# Mutating a minibinder against MTH_727

The surface this binder covers on UPF0280 protein MTH_727, from Methanobacteriales, combines an exposed strand edge, a stretch of hydrophobic side chains and a helical tail dotted with acidic residues. The 94-residue minibinder lays a short strand along that edge and meets the rest with its first and third helices. All structures and outcomes here are computed, and none has been checked by experiment.

Target sequence: MIPSDVSFNVLESWCGTMERIVIGETRINLRTELRNHGLSGFVLGERMKLMDYIRRNPEFLTSLEPIVVSEGPLIVRMMSRASRKAEVGPMASVAGTISQLSLMHLMGKGSRCSIIDNGGDIALVNNRKITVGLYAGSSSLSGTVGFLLKPGGPRGVCTSSGTVGHSISFGRADSVTVFASEASTADALATSIANSANGPDDISAVENALERADDFREHFRGVMVVVGEHAGTVGRIPRLVMTDRKAVLGDLWDEV

Starting binder: HHRKIIKVKDLIQIVFHELYAMLIQEIVDRDFDYVARSKNQELKRVFGQVQASLAEYQDAIAQEASLETLDELHEKLDGLMKEYLRLLKEDKAQ

Backbone model:
């Protein structure tokens, strides 16, 4: 069982030992081959830029609709652009944008294998296969399967299970996972798609979420939606693997 | 536009079969040369049965055979693997 105060969407990695970075409400699990990477100070600086902008433009914090920003710190412009793609408020992309900026920082220092997991919103570059665990709340998928990610350039894997405003009576997703070239975009899309996972039953909720995902096909590689005992996909999903090889082999494990 | 919806339990079973086949292939690859050089004819015979059963199982997975079919092929391969590993252990102990 994964503790509730720690995100372990990345279950296996060799890029480095896992470091936990806590800055206010931002909780990042980091794996990188870099030493003295300065990520904690970098993230603090980015958060300060965002808070300063919000103080001067309070609607940026509260809007549930896109806001166009032509001038401002990079974090704000990235959040604005990502949220516009997904037709959501700019704060919907904050976690993914922080992950993406963190990855850019590490890659700027020469990293070729870094994984930044900000509360389930992952930005990564990897030169070896890694497994990202699927988390879907109380679903039997949680901790059972993961996504096998082949070596590749920078991209995002972001997960959301939210609603817009007040809760809708049923049909809320246990998770929406989006695979995209940018973590900021993936995060905003996951929120937008999760907001559409409504309906009278689990299948309808999945169908509505997948229908919403289709509106955004040009912005993602793949989407996976989990509601109760049903899962749905659009686009290309990384290969799924079981997280426990011992359980898969069963009795054979002791003999190999 | 290409949407797929599946029951969670069925997805887990499909992923199970895919990983099981991959792990058995790794064992077959690991032991190939040892068995090829062994003079133990029973070991070689059962290893051949494992290879044939694995190929059948992999083909069924690739053709998206029913979970009932995959379960049957898994049970067959698992039984052969247990026999193979028993014979392998005995062969190495001599």
């Amino acid at each position: 069982m994964i503790p509730s105060d720690v995100s372990f969407n990345v279950l296996e990695s060799w890029c480095g030992t896992m470091e936990r970075i806590v800055i206010g409400e931002t909780r990042i699990n980091l794996r990188t081959e870099l030493r003295n990477h300065g990520l904690s100070g970098f993230v603090l600086g980015e958060r300060m830029k965002l808070m300063d902008y919000i103080r001067r433009n309070p609607e940026f914090l509260t809007s549930l609709e896109p806001i166009v920003v032509s001038e401002g710190p990079l974090i704000v412009r990235m959040m604005s652009r990502a949220s516009r793609k997904a037709e959501v408020g700019p704060m919907a992309s904050v976690a993914g944008t922080i992950s993406q900026l963190s990855l850019m920082h590490l890659m700027g220092k020469g990293s070729r294998c870094s994984i930044i997991d900000n509360g389930g919103d992952i930005a990564l570059v990897n030169n070896r296969k890694i497994t990202v665990g699927l988390y879907a709340g109380s679903s039997s998928l949680s901790g059972t399967v993961g996504f096998l990610l082949k070596p590749g350039g920078p991209r995002g894997v972001c997960t959301s299970s939210g609603t817009v405003g007040h809760s809708i009576s049923f049909g809320r997703a246990d998770s929406v996972t989006v695979f995209a070239s940018e973590a900021s975009t993936a995060d905003a899309l996951a929120t937008s798609i999760a907001n559409s996972a409504n309906g009278p039953d689990d299948i309808s909720a999945v169908e509505n979420a997948l229908e919403r995902a289709d509106d955004f096909r040009e912005h993602f590689r793949g989407v996976m939606v989990v509601v109760g005992e049903h899962a749905g996909t659009v686009g290309r999903i990384p290969r799924l693997v079981m997280t426990d090889r011992k359980a898969v082999l069963g009795d054979l494990w002791d003999e190999v | 536009h290409h949407r797929k919806i599946i029951k969670v339990k069925d997805l887990i079973q499909i992923v199970f079969h895919e990983l099981y086949a991959m792990l058995i292939q790794e064992i077959v690859d690991r032991d190939f040369d040892y068995v090829a050089r062994s003079k133990n004819q029973e070991l070689k015979r059962v290893f051949g049965q494992v290879q044939a059963s694995l190929a059948e199982y992999q083909d069924a997975i690739a053709q998206e055979a029913s979970l009932e079919t995959l379960d049957e092929l898994h049970e067959k391969l698992d039984g052969l693997m247990k026999e193979y590993l028993r014979l392998l252990k005995e062969d190495k102990a001599q």

Each variant is built on the working design, the best so far, and compared with it. Residues numbered below 100 belong to the binder, and those above to the target.

## L11V and L85K

The first variant changes L to V at position 11, in the first helix, and L to K at position 85, in the third. L11 rests on target L240, and L85 on E255 and V256.

Predicted binding is weaker, and the starting design stays. The model cannot place this binder reliably. Shortening one leucine and charging the other may both cost hydrophobic contact.

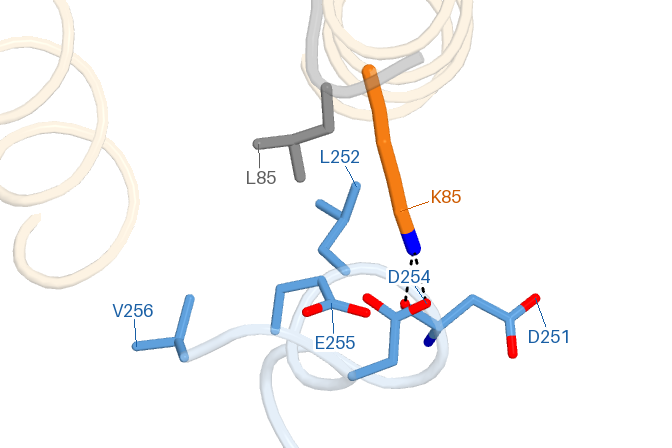
L to K at position 85 near target L252, E255 and V256, with the old side chain gray, the new one orange and target residues blue. Here and below, any dashes link polar atoms that lie close in one sampled model; the text follows the consensus of the predictions, so the two can differ.

## V15I and M81Y

Next come V to I at position 15 and M to Y at position 81. V15, in the first helix, sits against target L240, V241 and M242, while M81, in the third, touches L252.

The pair weakens predicted binding and is dropped. I15 additionally reaches V145 and Y81 still meets L252, but I12 loses M242 and K82 loses its salt bridge to D251. The extra bulk may nudge the helices out of place.

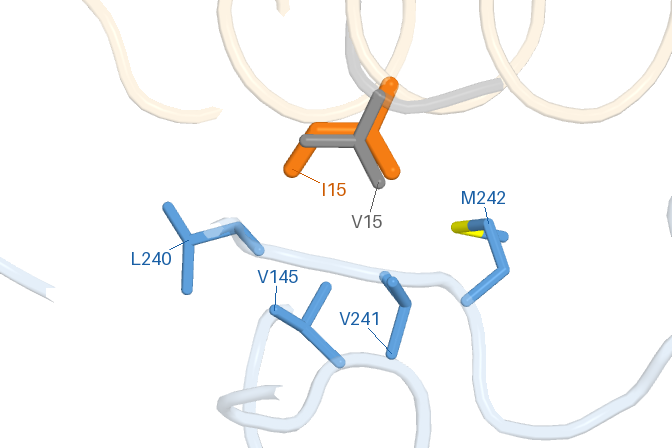
V to I at position 15, with target V145, L240, V241 and M242.

## K82A

K to A at position 82 removes a third-helix side chain that pairs with target D251 and leans on L252.

Predicted binding is essentially unchanged, so K82 stays. The alanine only grazes L252, which suggests that the salt bridge contributes little.

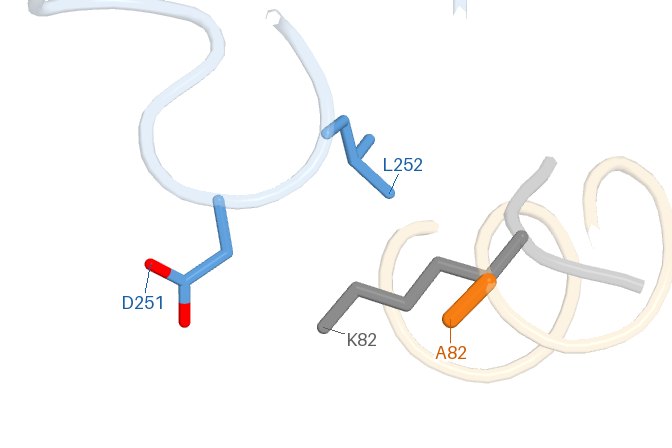
K to A at position 82, beside target D251 and L252.

## V8R

This variant has V to R at position 8. Near the start of the first helix, V8 nestles among target L141, E229 and H230 and forms a backbone hydrogen bond with E229.

Predicted binding is much weaker, and the mutation is discarded. No dependable bound structure emerges. Despite the nearby glutamate, a long, charged side chain probably fits this niche poorly.

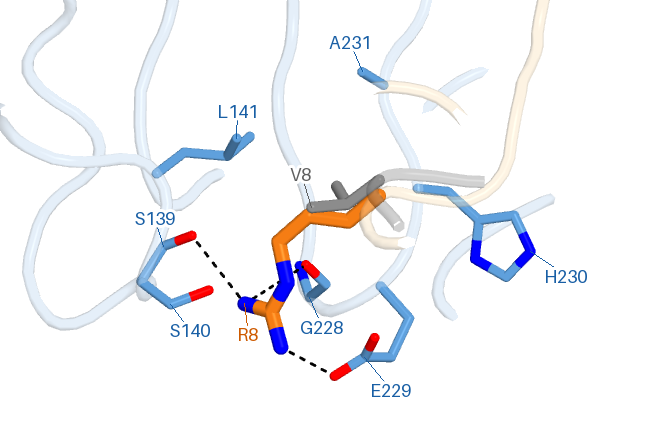
V to R at position 8, with target L141, E229 and H230.

## L11V and F16E

L to V at position 11 returns, now with F to E at position 16. These first-helix residues touch target L240 and V248, respectively.

The result is far weaker predicted binding, and both are rejected. The binder's placement is again uncertain. A carboxylate beside V248 is plausibly costly, though the shorter residue at 11 may share the blame.

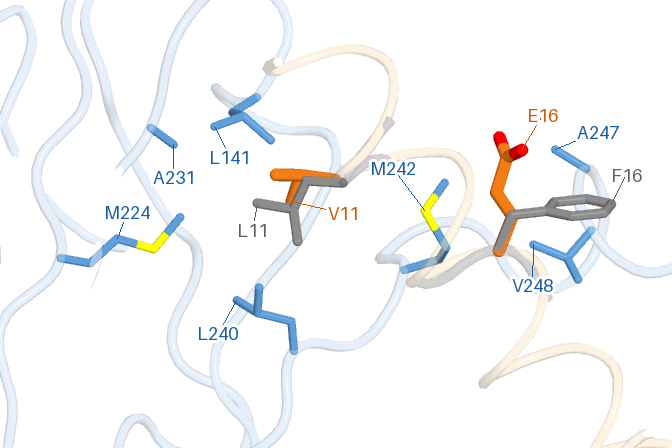
L to V at position 11 and F to E at position 16, with target L240, M242 and V248.

## D78H

In the third helix, D to H at position 78 replaces a residue that just brushes target L252.

Predicted binding is stronger, and this becomes the working design. H78 hydrogen-bonds to D251 and lies against L252, although Y20 loses L249 and L23 loses R245. The swap likely helps by replacing a negative charge near D251 with a partner for it.

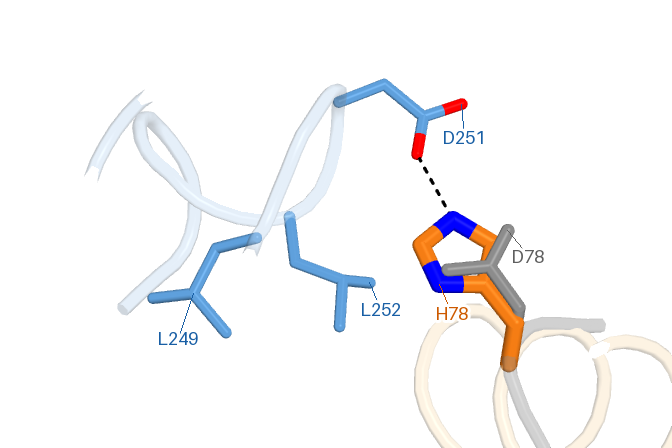
D to H at position 78, with target L249, D251 and L252.

## Y20R and M81E

Here the mutations are Y to R at position 20 and M to E at position 81. Y20, in the first helix, covers target V248 and L252, and M81 also contacts L252.

Predicted binding becomes much weaker, so neither is kept. R20 hydrogen-bonds to the V248 backbone, but E81 hardly reaches L252. H78 and K82 lose their bonds to D251, and L85 loses L252. Charged residues seem poor covers for this hydrophobic patch.

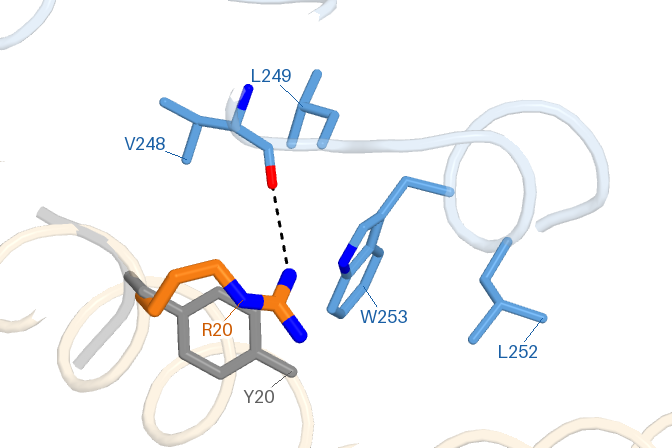
Y to R at position 20, with target V248, L249 and L252.

## I5K and Q13R

This variant combines I to K at position 5 with Q to R at position 13. I5, on the strand, touches target V206, E207 and L210. Q13, in the first helix, has no consistent partner.

Predicted binding holds about level, and the working design stands. K5 gives up V206, keeps L210 and forms a salt bridge with E207, perhaps an even trade. R13 finds no lasting contact.

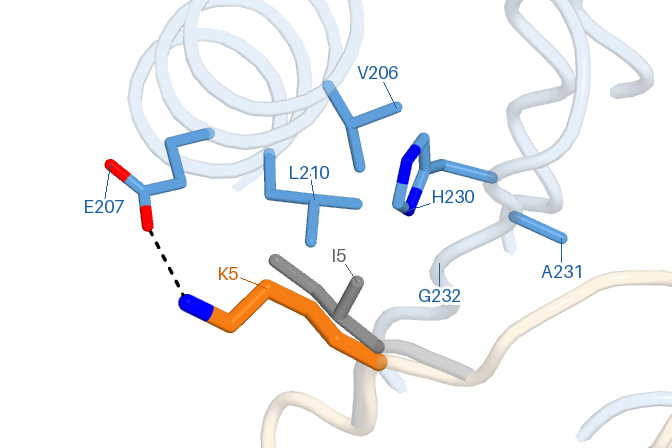
I to K at position 5, with target V206, E207 and L210.

## R3Q and I6V

Two strand residues change: R to Q at position 3 and I to V at position 6. R3 pairs with target D214 and touches L210 and V234, while I6 bonds to A231 through the backbone.

There is little difference in predicted binding, and neither is adopted. Q3 loses the salt bridge and makes a backbone hydrogen bond to T233, as K4 loses its own. V6 keeps the A231 bond, so the strand pairing appears to absorb both changes.

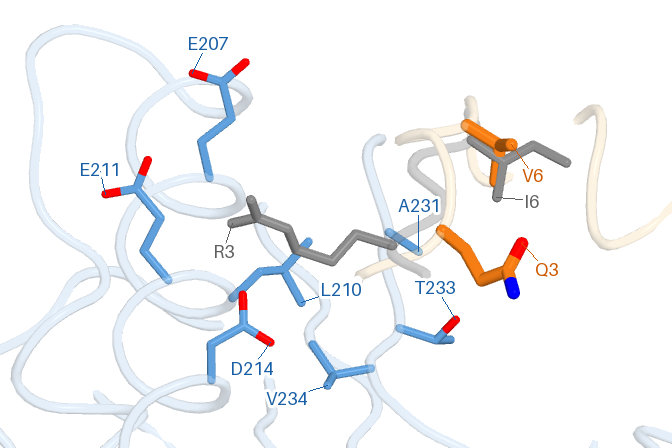
R to Q at position 3 and I to V at position 6, with target D214, A231 and T233.

## F16Y and K89Y

Tyrosine enters twice, through F to Y at position 16 and K to Y at position 89. F16 rests on target V248, and K89, in the third helix, skims E255.

Predicted binding is far weaker, and both are set aside. Each tyrosine lies against the same target residue as before and hydrogen-bonds to its backbone. These contacts do not explain the loss.

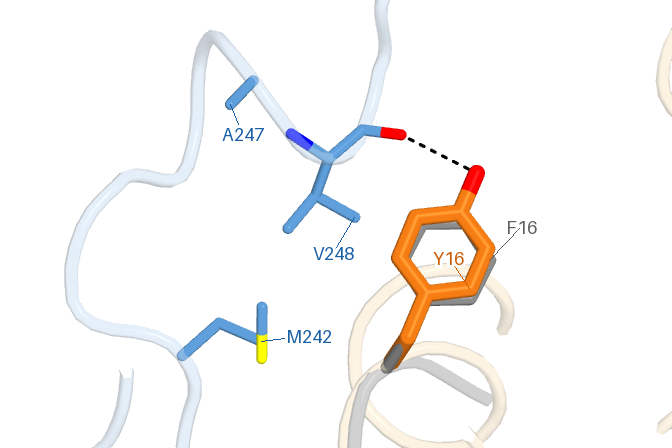
F to Y at position 16, with target M242, A247 and V248.

## I5K and L19T

I to K at position 5 now accompanies L to T at position 19. I5 touches target V206, E207 and L210, and L19, in the first helix, touches M242 and V248.

Predicted binding is much stronger, and both mutations enter the working design. K5 again pairs with E207. T19 keeps leucine's neighbors and adds a hydrogen bond to the M242 backbone. V15 gains V145, F16 gains M242 and M22 gains V241, while I12 loses T144.

The smaller threonine may let the helix settle closer. The earlier variant with K5 made little difference, which hints at T19, but neither mutation is tested alone.

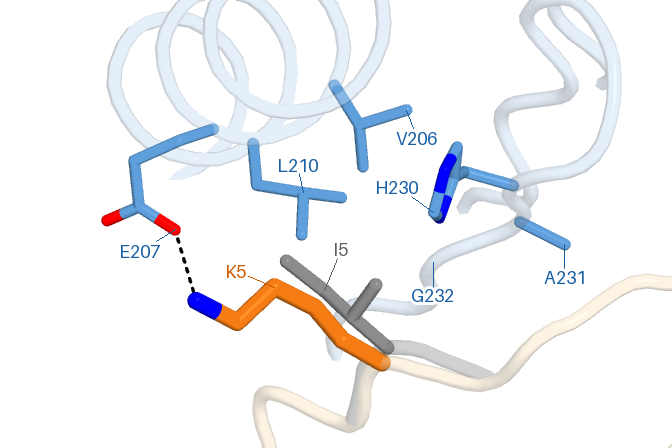
I to K at position 5, with target V206, E207 and L210.

## V8Y and T19V

The next pair is V to Y at position 8 and T to V at position 19. V8 sits among target L141, E229 and H230, and T19 touches M242 and V248, bonding to the M242 backbone.

This leaves predicted binding much weaker, so V8 and T19 remain. Y8 extends to L134, A136 and V226, while L11 loses L141 and I12 loses S140 and M242. V19 keeps its neighbors and adds V241 but lacks the hydrogen bond. Crowding at 8, the missing hydroxyl at 19, or both could be responsible.

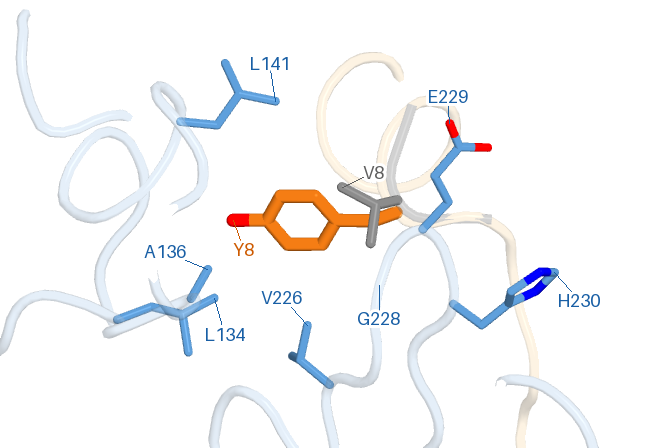
V to Y at position 8, with target L134, A136, L141, V226 and E229.

## K4R

K to R at position 4 alters a strand residue whose backbone bonds to target T233.

Predicted binding barely moves, and K4 stays. Arginine makes the same bond, as expected for a contact that needs no particular side chain.

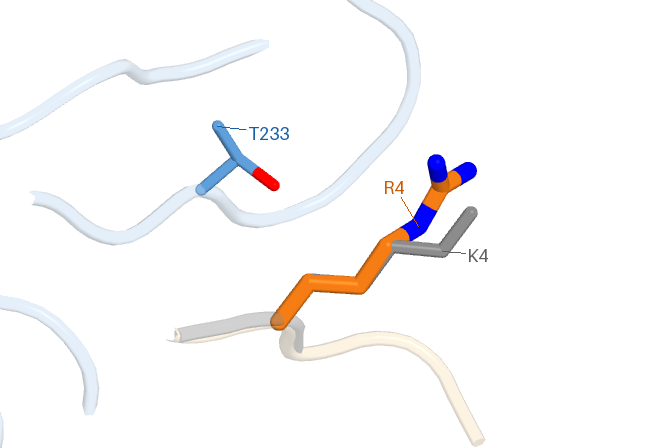
K to R at position 4, beside target T233.

## R3Q

R to Q at position 3 now appears alone. In this working design, R3 forms salt bridges with target E207 and D214 and touches L210 and E211.

Predicted binding is comparable, and R3 is retained. Q3 hydrogen-bonds to D214 and contacts L210 and V234, so a neutral polar residue apparently suffices.

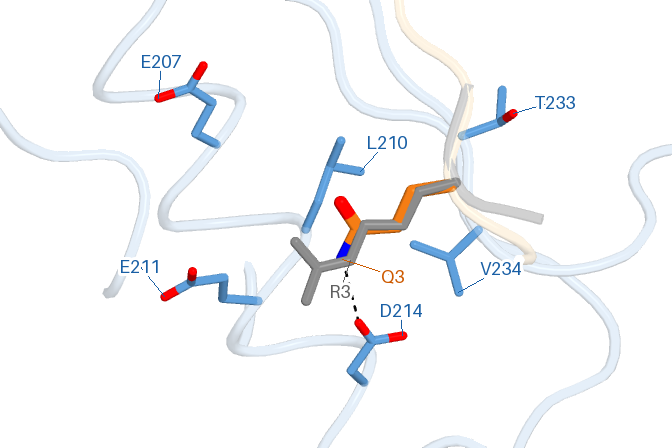
R to Q at position 3, with target E207, L210, D214 and V234.

## N40S and I61L

N to S at position 40 falls in a loop, and I to L at position 61 in the second helix. Neither original residue has a steady target contact.

Predicted binding stays much the same, as the replacements also sit off the interface. They are not carried forward.

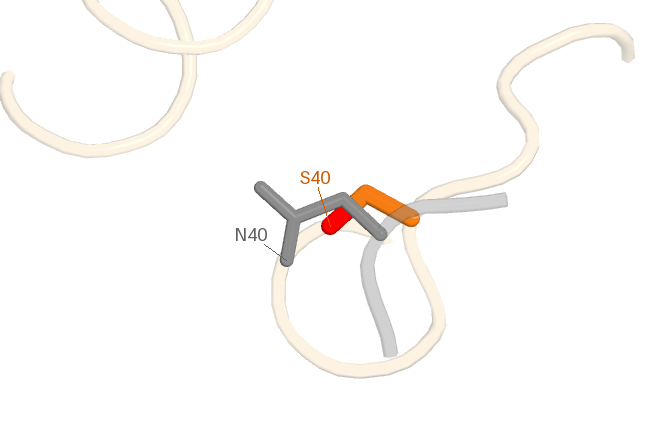
N to S at position 40, with no target residue close enough to draw.

## H2Y

H to Y at position 2 changes the residue just before the strand, which has a backbone hydrogen bond to target G235.

No real change in predicted binding follows, and H2 stays. Tyrosine keeps the bond and also leans on G235, apparently to little effect.

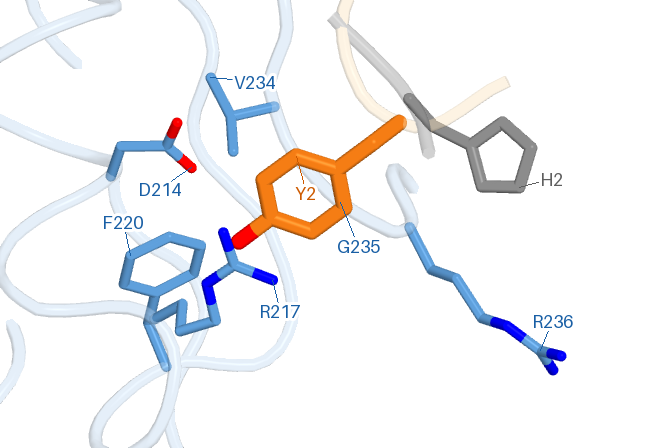
H to Y at position 2, with target V234, G235 and R236.

## Y20R

Y to R at position 20, on its own, replaces the ring covering target V248 and L252.

Predicted binding is weaker, and Y20 is kept. R20 touches V248 and bonds to its backbone but loses L252. That bond probably cannot make up for the ring's hydrophobic coverage.

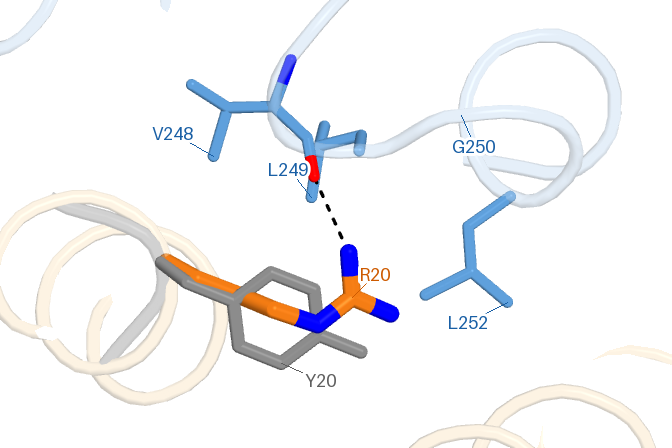
Y to R at position 20, with target V248, L249 and L252.

## What this target wants

The best design overall carries I to K at position 5, L to T at position 19 and D to H at position 78. Its interface is modeled with confidence, and its predicted binding is far stronger than at the start.

Final binder: HHRKKIKVKDLIQIVFHETYAMLIQEIVDRDFDYVARSKNQELKRVFGQVQASLAEYQDAIAQEASLETLDELHEKLHGLMKEYLRLLKEDKAQ

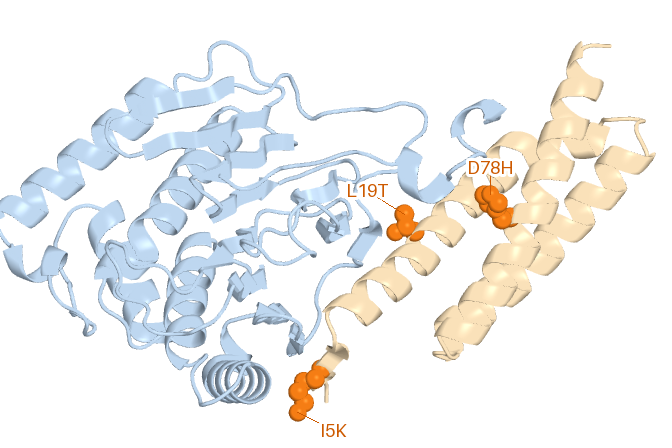
The final complex, with the target pale blue, the binder pale orange and the changed side chains as orange spheres.

The predictions favor a strand whose backbone, at positions 2, 4 and 6, pairs with target G235, T233 and A231. Its side chains have some freedom, with polar or positive residues at 3 and 5 suiting nearby E207 and D214.

Along the first helix, they favor a compact hydrophobic residue at 8, hydrophobic residues at 11, 12, 15 and 16, and tyrosine at 20. Threonine at 19, in a design with K5, offers a hydroxyl to the M242 backbone. In the third helix, histidine at 78 suits D251 better than aspartate, M81 and L85 cover L252 and V256, and the salt bridge from 82 looks optional.

The predictions argue against arginine at 8 or 20. With less certainty, since these mutations come in pairs, they also disfavor charge at 16, 81 or 85, a shorter residue at 11, and extra bulk at 8, 15, 16 or 81.